# Fitting a nanobody to a Neisseria RNA pseudouridine synthase

The nanobody covers a patch of Neisseria RNA pseudouridine synthase where a helix, strands and loops present hydrophobic side chains, glutamates and exposed backbone. All structures and binding effects described here are predictions rather than measurements.

Target sequence: MNVADITPIHRLDKDTAGVMLLSHNPATRRDYQTMFQNKTVCKTYEAIAPTRTDLAYPLNISSRMVRGEKFFTTLEVEGEPNAHTTVELIENRGAFSLYRLTPHTGKKHQLRVHMMSLGMPLMNDALYPVPSAAGDEDYGKPLKLLAKRIEFTDPVSGQARMFESGFEL

Starting nanobody: QVQLVESGGGLVQPGRSLRLSCAASGYSISYSLMAWYRQAPGKQRELVASISRTGQPYYADSVKGRFTISRDNGKNTVYLQMNSLKPEDTAVYYCNVNAGAYWGQGTQVTVSS

Folding the sequences together gives this model.
């Protein structure tokens, strides 16, 4: 395998840990990239956020997300929803809990913004609800958002595929 | 054009009350967490209170039990009722939405004998 031929077939936000798939075969790369573009991939995330037990889980939250006037943030506005997220409480840890987040759309910062709007900002989020001081990233306090699992039907082989992070929040 | 306009600040004696209002235009607050921040001279801006899109409030420890945040989505307005005011509450108070994307101009609250 030639290292120069290895290309990511999808993206994670800068601060998101977890599973990323790479293509090492140029002949099939487009098939896998198209799979992500067409949303035939099931993605599952985990996050640490403040505990809310007054909501009925699984919780479906939808809104219309647009680029904010400050181009690195995302704003929720009135209109036809274009962002859809399912939130499940997995483990109550006291003041904070482990949540499973299933995005059904891929809007920028979607999970972070949806959780913030519920009063449950993700632990160590440097942008939501308010951006942290510029330039002072603390790698000892990373955003508690993990790309836990990717599931799909392999577009080349037809087989069910599942990739899961061994990391735990 | 999103605009947030705070009002209700002023000079009051310790122990008195003020009610701040934040009227939004060009943006519906119904979908977002709304917050009040304050900044005293020479200090960093700090969160005072927030209220989620479902109405759940959060308060900084320094104001818990004295301040109450509320929202009226029909009037597109967020309120901060400030009771039992102390000199350390003296600051410019700012209304905020969506990760600091929009801030009001601020309203001065001064608590002094």
């Amino acid at each position: 395998m030639n290292v120069a031929d290895i290309t990511p077939i999808h993206r994670l936000d800068k601060d998101t840990a977890g599973v990323m798939l790479l293509s090492h075969n140029p002949a099939t790369r487009r098939d896998y990239q198209t799979m992500f573009q067409n949303k035939t991939v099931c993605k599952t995330y985990e996050a640490i956020a403040p505990t809310r037990t007054d909501l009925a889980y699984p919780l479906n939250i939808s809104s219309r997300m647009v680029r904010g006037e400050k181009f690195f943030t995302t704003l929720e506005v009135e209109g036809e929803p274009n962002a859809h997220t399912t939130v499940e409480l997995i483990e109550n840890r006291g003041a904070f809990s482990l949540y499973r987040l299933t995005p059904h759309t891929g809007k920028k910062h979607q999970l972070r913004v949806h959780m913030m709007s519920l009063g449950m900002p993700l632990m160590n989020d440097a942008l939501y609800p308010v951006p942290s001081a510029a330039g002072d990233e603390d790698y000892g306090k990373p955003l508690k958002l993990l790309a836990k699992r990717i599931e799909f039907t392999d577009p080349v082989s037809g087989q069910a595929r599942m990739f899961e992070s061994g990391f735990e929040l | 054009q999103v605009q947030l306009v705070e009002s209700g600040g002023g000079l009051v004696q310790p122990g008195r009350s003020l009610r701040l209002s934040c009227a939004a235009s060009g943006y519906s607050i119904s979908y977002s967490l709304m917050a009040w921040y304050r900044q005293a001279p020479g200090k960093q801006r700090e969160l005072v209170a927030s209220i989620s899109r479902t109405g759940q409030p959060y308060y900084a420890d320094s104001v818990k039990g004295r301040f109450t945040i509320s929202r009226d989505n029909g009037k597109n307005t967020v309120y901060l009722q400030m009771n039992s005011l102390k000199p350390e509450d003296t600051a410019v108070y700012y209304c905020n939405v969506n990760a600091g994307a929009y801030w009001g101009q601020g309203t001065q609250v001064t608590v002094s004998s």

Numbering runs sequentially along each chain, without an antibody scheme. Each round mutates the incumbent, the best binder so far, in its recognition loops (CDR1 to CDR3).

## Round 1

What follows from changing serine 52 to tyrosine and arginine 53 to aspartate in CDR2?

Predicted affinity falls sharply. Binder Ser52 lay against target Leu118, while Arg53 formed a salt bridge with target Glu76. The variant cannot be placed reliably; added bulk, charge reversal or both may be responsible.

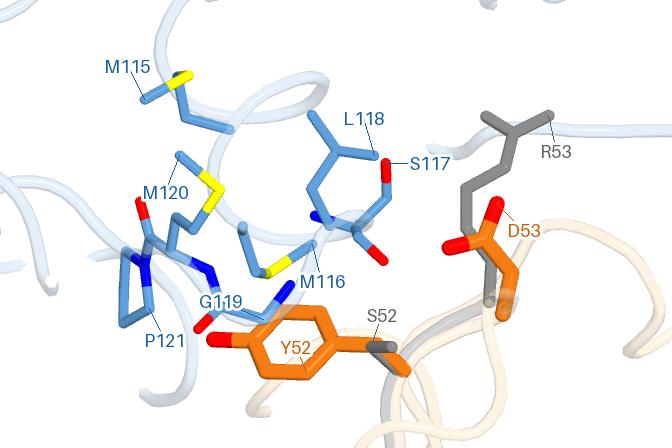
Serine 52 to tyrosine and arginine 53 to aspartate, overlaid on the earlier pose near target Ser117 and Leu118, with old side chains gray, new ones orange and target residues blue. Dashes in these pictures mark polar contacts in a single prediction; the description keeps to bonds found in a majority of the models.

## Round 2

How does arginine 53 to tyrosine fare alongside alanine 99 to proline?

The calculation strongly disfavors the pair, leaving its placement uncertain. Binder Ala99, in CDR3, shared a backbone hydrogen bond with target Pro129. Proline could distort that backbone, and tyrosine cannot replace arginine's charge.

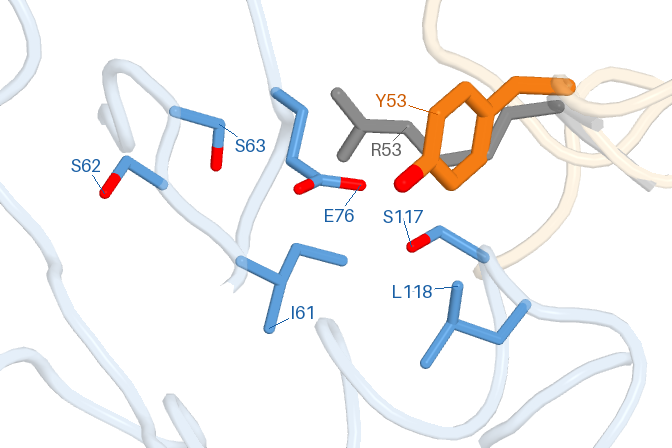
Arginine 53 to tyrosine, overlaid near target Ile61 and Glu76.

## Round 3

What about arginine 53 to leucine with tyrosine 102 to valine?

Predicted affinity drops steeply, and no dependable arrangement emerges. Leucine might preserve binder Arg53's contact with target Ile61, but not its salt bridge. Valine has less reach than Tyr102, which rested against target Glu69 and Leu75.

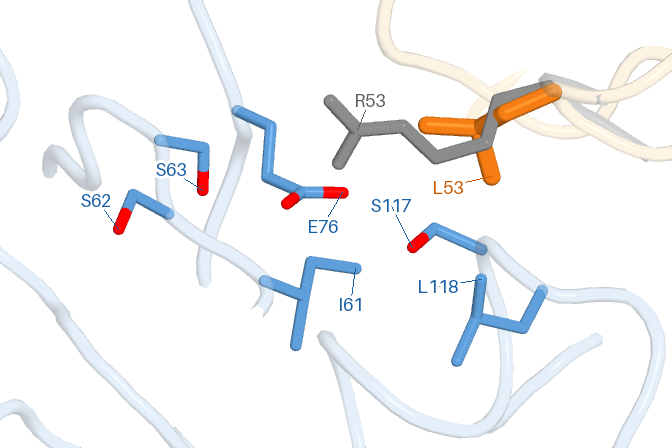
Arginine 53 to leucine, overlaid near target Ile61 and Glu76.

## Round 4

What does glycine 100 to tyrosine do in CDR3?

The calculation heavily disfavors it. Binder Gly100 only grazed target Pro129 and Pro131. The new contacts are uncertain, but the loop may need glycine's smallness or flexibility.

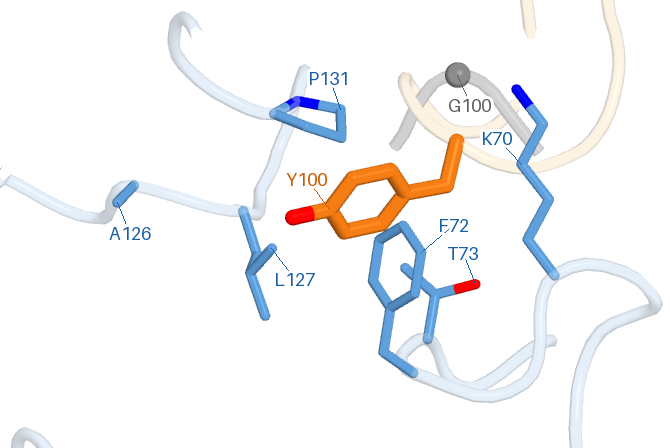
Glycine 100 to tyrosine, overlaid near target Lys70 and Pro131.

## Round 5

How does tyrosine 27 to lysine fare in CDR1?

Predicted affinity falls a long way. Binder Tyr27 leaned on target Leu75 and hydrogen-bonded to the Glu76 backbone. The variant has no reliable placement, suggesting that a flexible, charged chain replaces this ring poorly, despite nearby target glutamates.

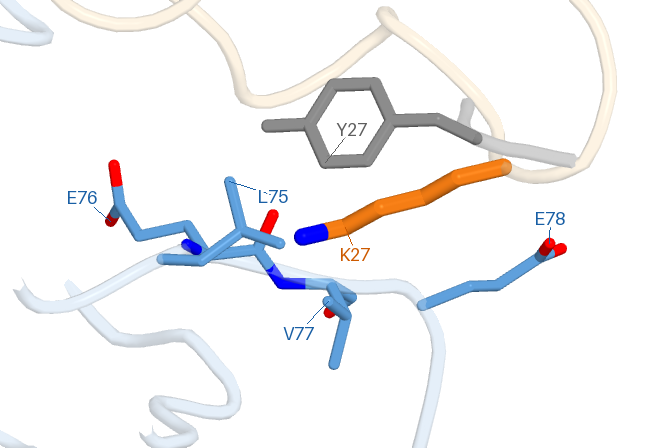
Tyrosine 27 to lysine, overlaid near target Leu75 and Glu76.

## Round 6

What comes of asparagine 96 to phenylalanine in CDR3?

It is strongly disfavored by the calculation. Binder Asn96 just brushed target Pro129 and Val130. Although these neighbors are nonpolar, a ring may not fit; the modelled complex is too uncertain to tell.

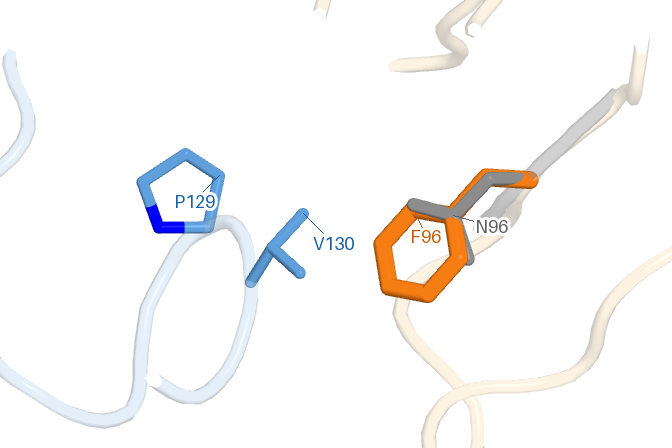
Asparagine 96 to phenylalanine, overlaid near target Pro129 and Val130.

## Round 7

Which way does alanine 99 to isoleucine move the prediction?

Computed affinity falls sharply, with no trustworthy binding geometry. Binder Ala99 sat against target Tyr128, and a larger, branched side chain could disrupt its backbone bond to target Pro129.

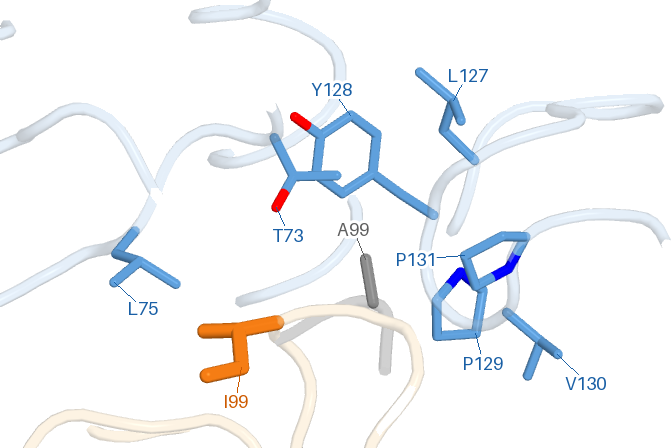
Alanine 99 to isoleucine, beside target Tyr128 and Pro129.

## Round 8

What happens with arginine 53 to asparagine plus glutamine 56 to proline?

The calculation heavily disfavors them and cannot settle on a placement. Binder Gln56 touched and hydrogen-bonded to target Arg52. Proline lacks its polar side chain, while asparagine cannot form Arg53's salt bridge, so either mutation could matter.

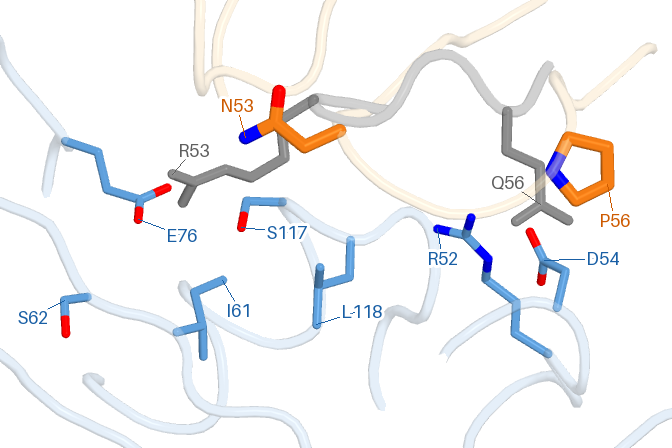
Arginine 53 to asparagine and glutamine 56 to proline, overlaid near target Arg52 and Glu76.

## Round 9

How does glycine 100 to methionine compare with the incumbent?

Predicted affinity is far lower, and the new contacts are unresolved. A flexible chain fares poorly just as tyrosine did, strengthening the inference that this lightly contacting position suits glycine.

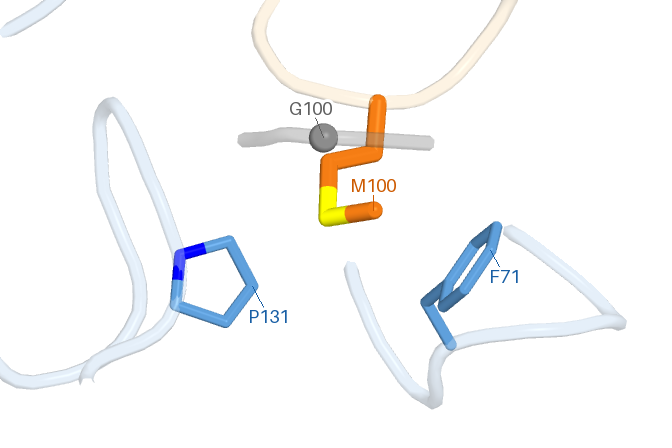
Glycine 100 to methionine, beside target Phe71 and Pro131.

## Round 10

What is the effect of threonine 54 to alanine in CDR2?

Predicted affinity drops greatly. Binder Thr54 hydrogen-bonded to target Arg52. Alanine lacks the hydroxyl, which may explain why the variant finds no convincing fit.

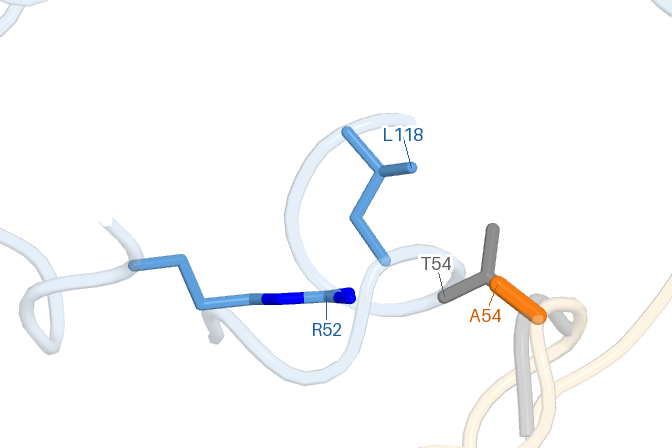
Threonine 54 to alanine, overlaid near target Arg52 and Leu118.

## Round 11

What does alanine 101 to proline do in CDR3?

The calculation strongly disfavors it, leaving the orientation in doubt. Binder Ala101 only skimmed target Lys70 and Thr73, so proline's backbone constraint seems a likelier cause than lost contact.

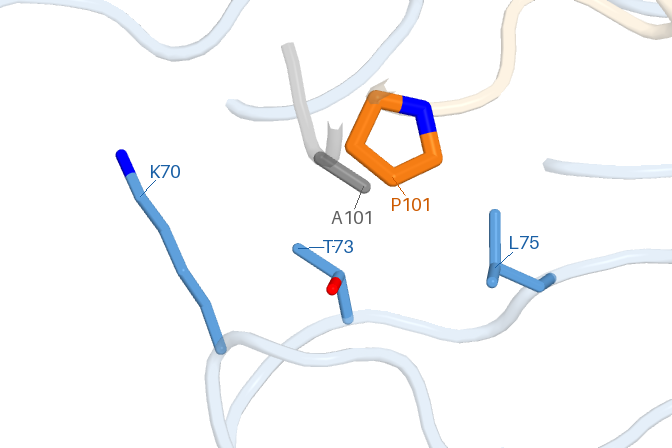
Alanine 101 to proline, beside target Lys70 and Thr73.

## Round 12

How does tyrosine 102 to arginine fare?

Predicted affinity falls steeply, without a credible new arrangement. Binder Tyr102 lay against target Glu69 and Leu75; any attraction between arginine and the glutamate apparently fails to compensate for the ring.

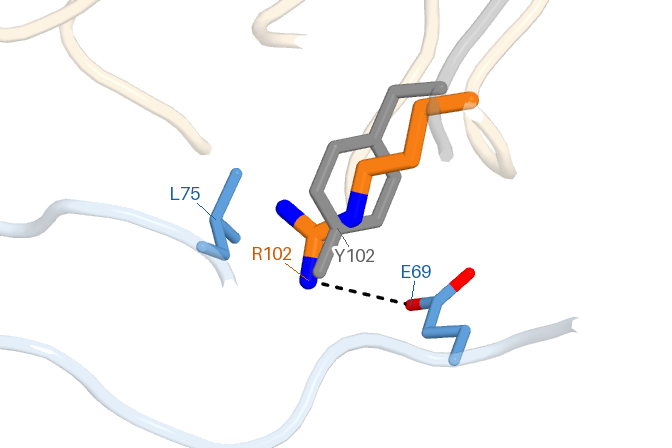
Tyrosine 102 to arginine, beside target Glu69 and Leu75.

## Round 13

What follows from tyrosine 31 to phenylalanine with alanine 101 to glutamate?

Predicted affinity rises, and this variant replaces the starting design as incumbent. In CDR1, binder Tyr31 touched target Glu78; Phe31 also reaches nonpolar Val77. Where alanine made little contact, binder Glu101 meets target Gly68 and Leu75 and hydrogen-bonds to Thr73 and the backbone of Glu69 and Lys70. These bonds may offset the nearby like charge of target Glu69, but neither mutation can be credited alone.

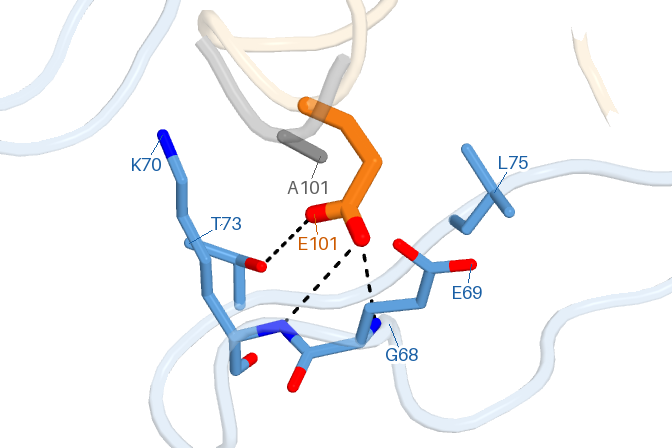
Alanine 101 to glutamate, beside target Glu69, Lys70 and Thr73.

## Round 14

What about leucine 33 to phenylalanine with glycine 100 to tyrosine?

The pair is strongly disfavored by the calculation and cannot be positioned reliably. In the incumbent, binder Leu33 touches target Met116, and Gly100 makes backbone hydrogen bonds with target Lys70 and Pro129. Extra bulk could disturb either site.

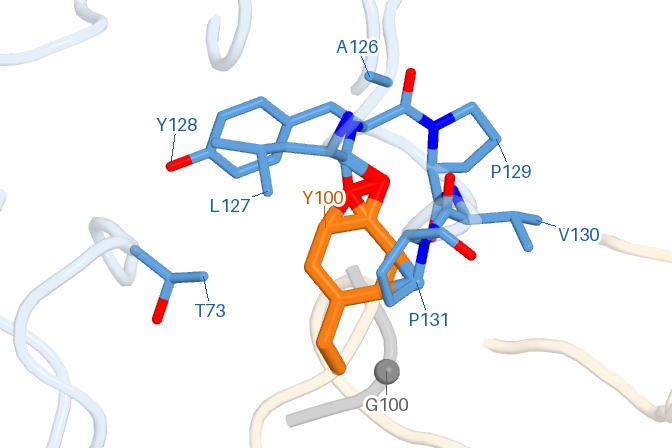
Glycine 100 to tyrosine, beside target Tyr128 and Pro129.

## Round 15

Which way does glutamine 56 to phenylalanine move the prediction?

Computed affinity rises sharply, making this the incumbent. Binder Gln56 rested against target Arg52, whereas Phe56 lies on target Gly119, whose lack of a side chain may let a flat ring approach closely.

The binder also shifts. Its Tyr27 leaves target Leu75 and the Glu76 backbone to touch Glu78 and bond to that residue's backbone. Binder Ser32 gains a hydrogen bond to the target's Glu76 backbone, while framework Tyr37 loses target Val130. The predicted gain may reflect this whole rearrangement.

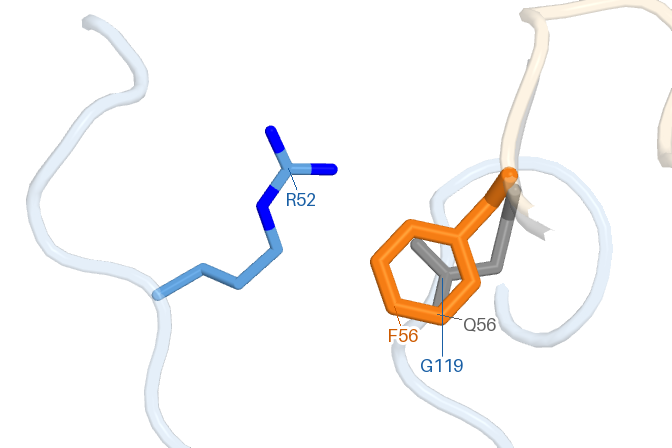
Glutamine 56 to phenylalanine near target Arg52 and Gly119, with the old binder overlaid on the new pose.

## Round 16

What comes of tyrosine 58 to leucine in CDR2?

Predicted affinity falls greatly. Binder Tyr58 covered target Met116, Pro121 and Pro129 and hydrogen-bonded to the Met116 backbone; leucine retains only Pro129. As the binder moves, Asn98 gains target Leu75, but Tyr27 loses target Glu78 and Arg53 loses target Ile61. Hydrophobicity alone seems unable to replace tyrosine's reach and hydroxyl.

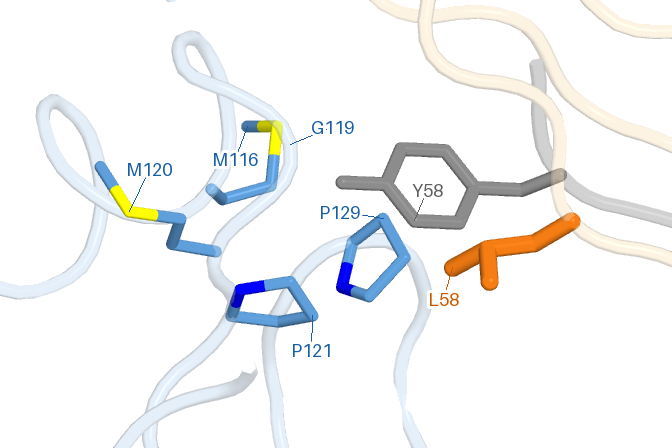
Tyrosine 58 to leucine, beside target Met116, Pro121 and Pro129.

## Round 17

How does leucine 33 to phenylalanine fare with serine 52 to alanine?

The calculation heavily disfavors the pair. Binder Phe33 keeps target Met116 and adds Pro129, but Ala52 loses serine's close fit against target Ser117 and its hydrogen bond to that backbone.

The binder shifts, returning Tyr27 from target Glu78 to the Glu76 backbone, which binder Ser32 releases. Binder Arg53 gains a backbone bond with target Ser117, and Asn98 meets target Leu75. These additions apparently do not repay the losses, though neither mutation is isolated.

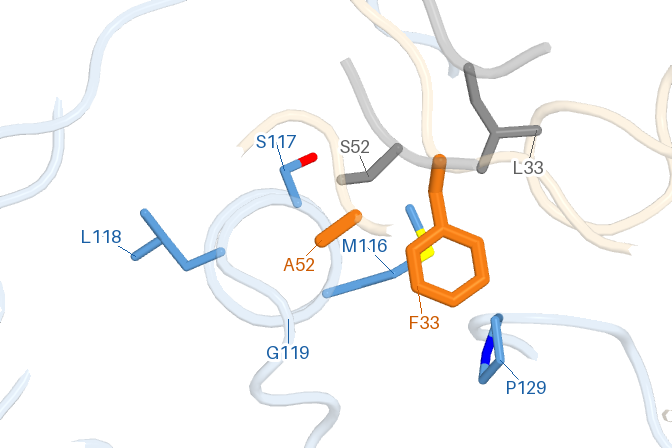
Serine 52 to alanine and leucine 33 to phenylalanine, beside target Met116, Ser117 and Pro129.

## What the target wants

The best design comes from round 15 and carries tyrosine 31 to phenylalanine, glutamine 56 to phenylalanine and alanine 101 to glutamate. Its interface is confidently modelled, and its predicted affinity is far above the start's.

Final nanobody: QVQLVESGGGLVQPGRSLRLSCAASGYSISFSLMAWYRQAPGKQRELVASISRTGFPYYADSVKGRFTISRDNGKNTVYLQMNSLKPEDTAVYYCNVNAGEYWGQGTQVTVSS

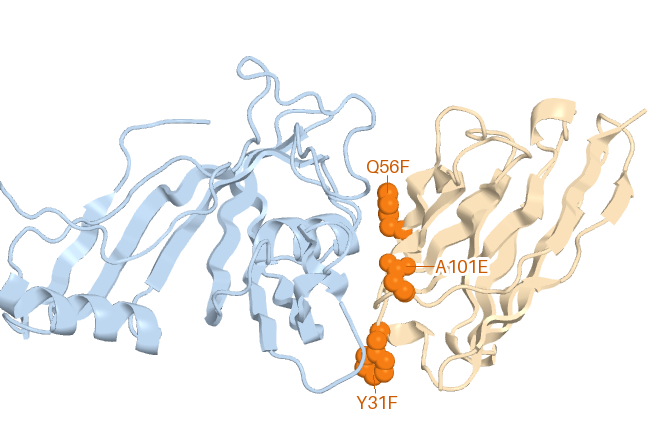
The final complex, with the target pale blue, the binder pale orange and mutated side chains as orange spheres.

The predictions favor a CDR2 combining aromatic rings with small hydrogen-bonding side chains. Binder Phe56 covers target Gly119, Tyr58 spans target Met116, Pro121 and Pro129, and Ser52 and Thr54 bond to the target's Ser117 backbone. Binder Arg53 supplies a positive charge for target Glu76; every replacement is disfavored, though each comes with another mutation.

In CDR1, they favor aromatic Tyr27 and Phe31 around target Val77 and Glu78, with Ser32 bonding to target backbone and Leu33 against target Met116. Binder Glu101 is favored together with Phe31, although it is not among the final pose's main contacts.

The calculations argue against added bulk at binder positions 96, 99 and 100, against the loop prolines tried, and against trading the tyrosines at 27, 58 and 102 for the charged or aliphatic side chains tested.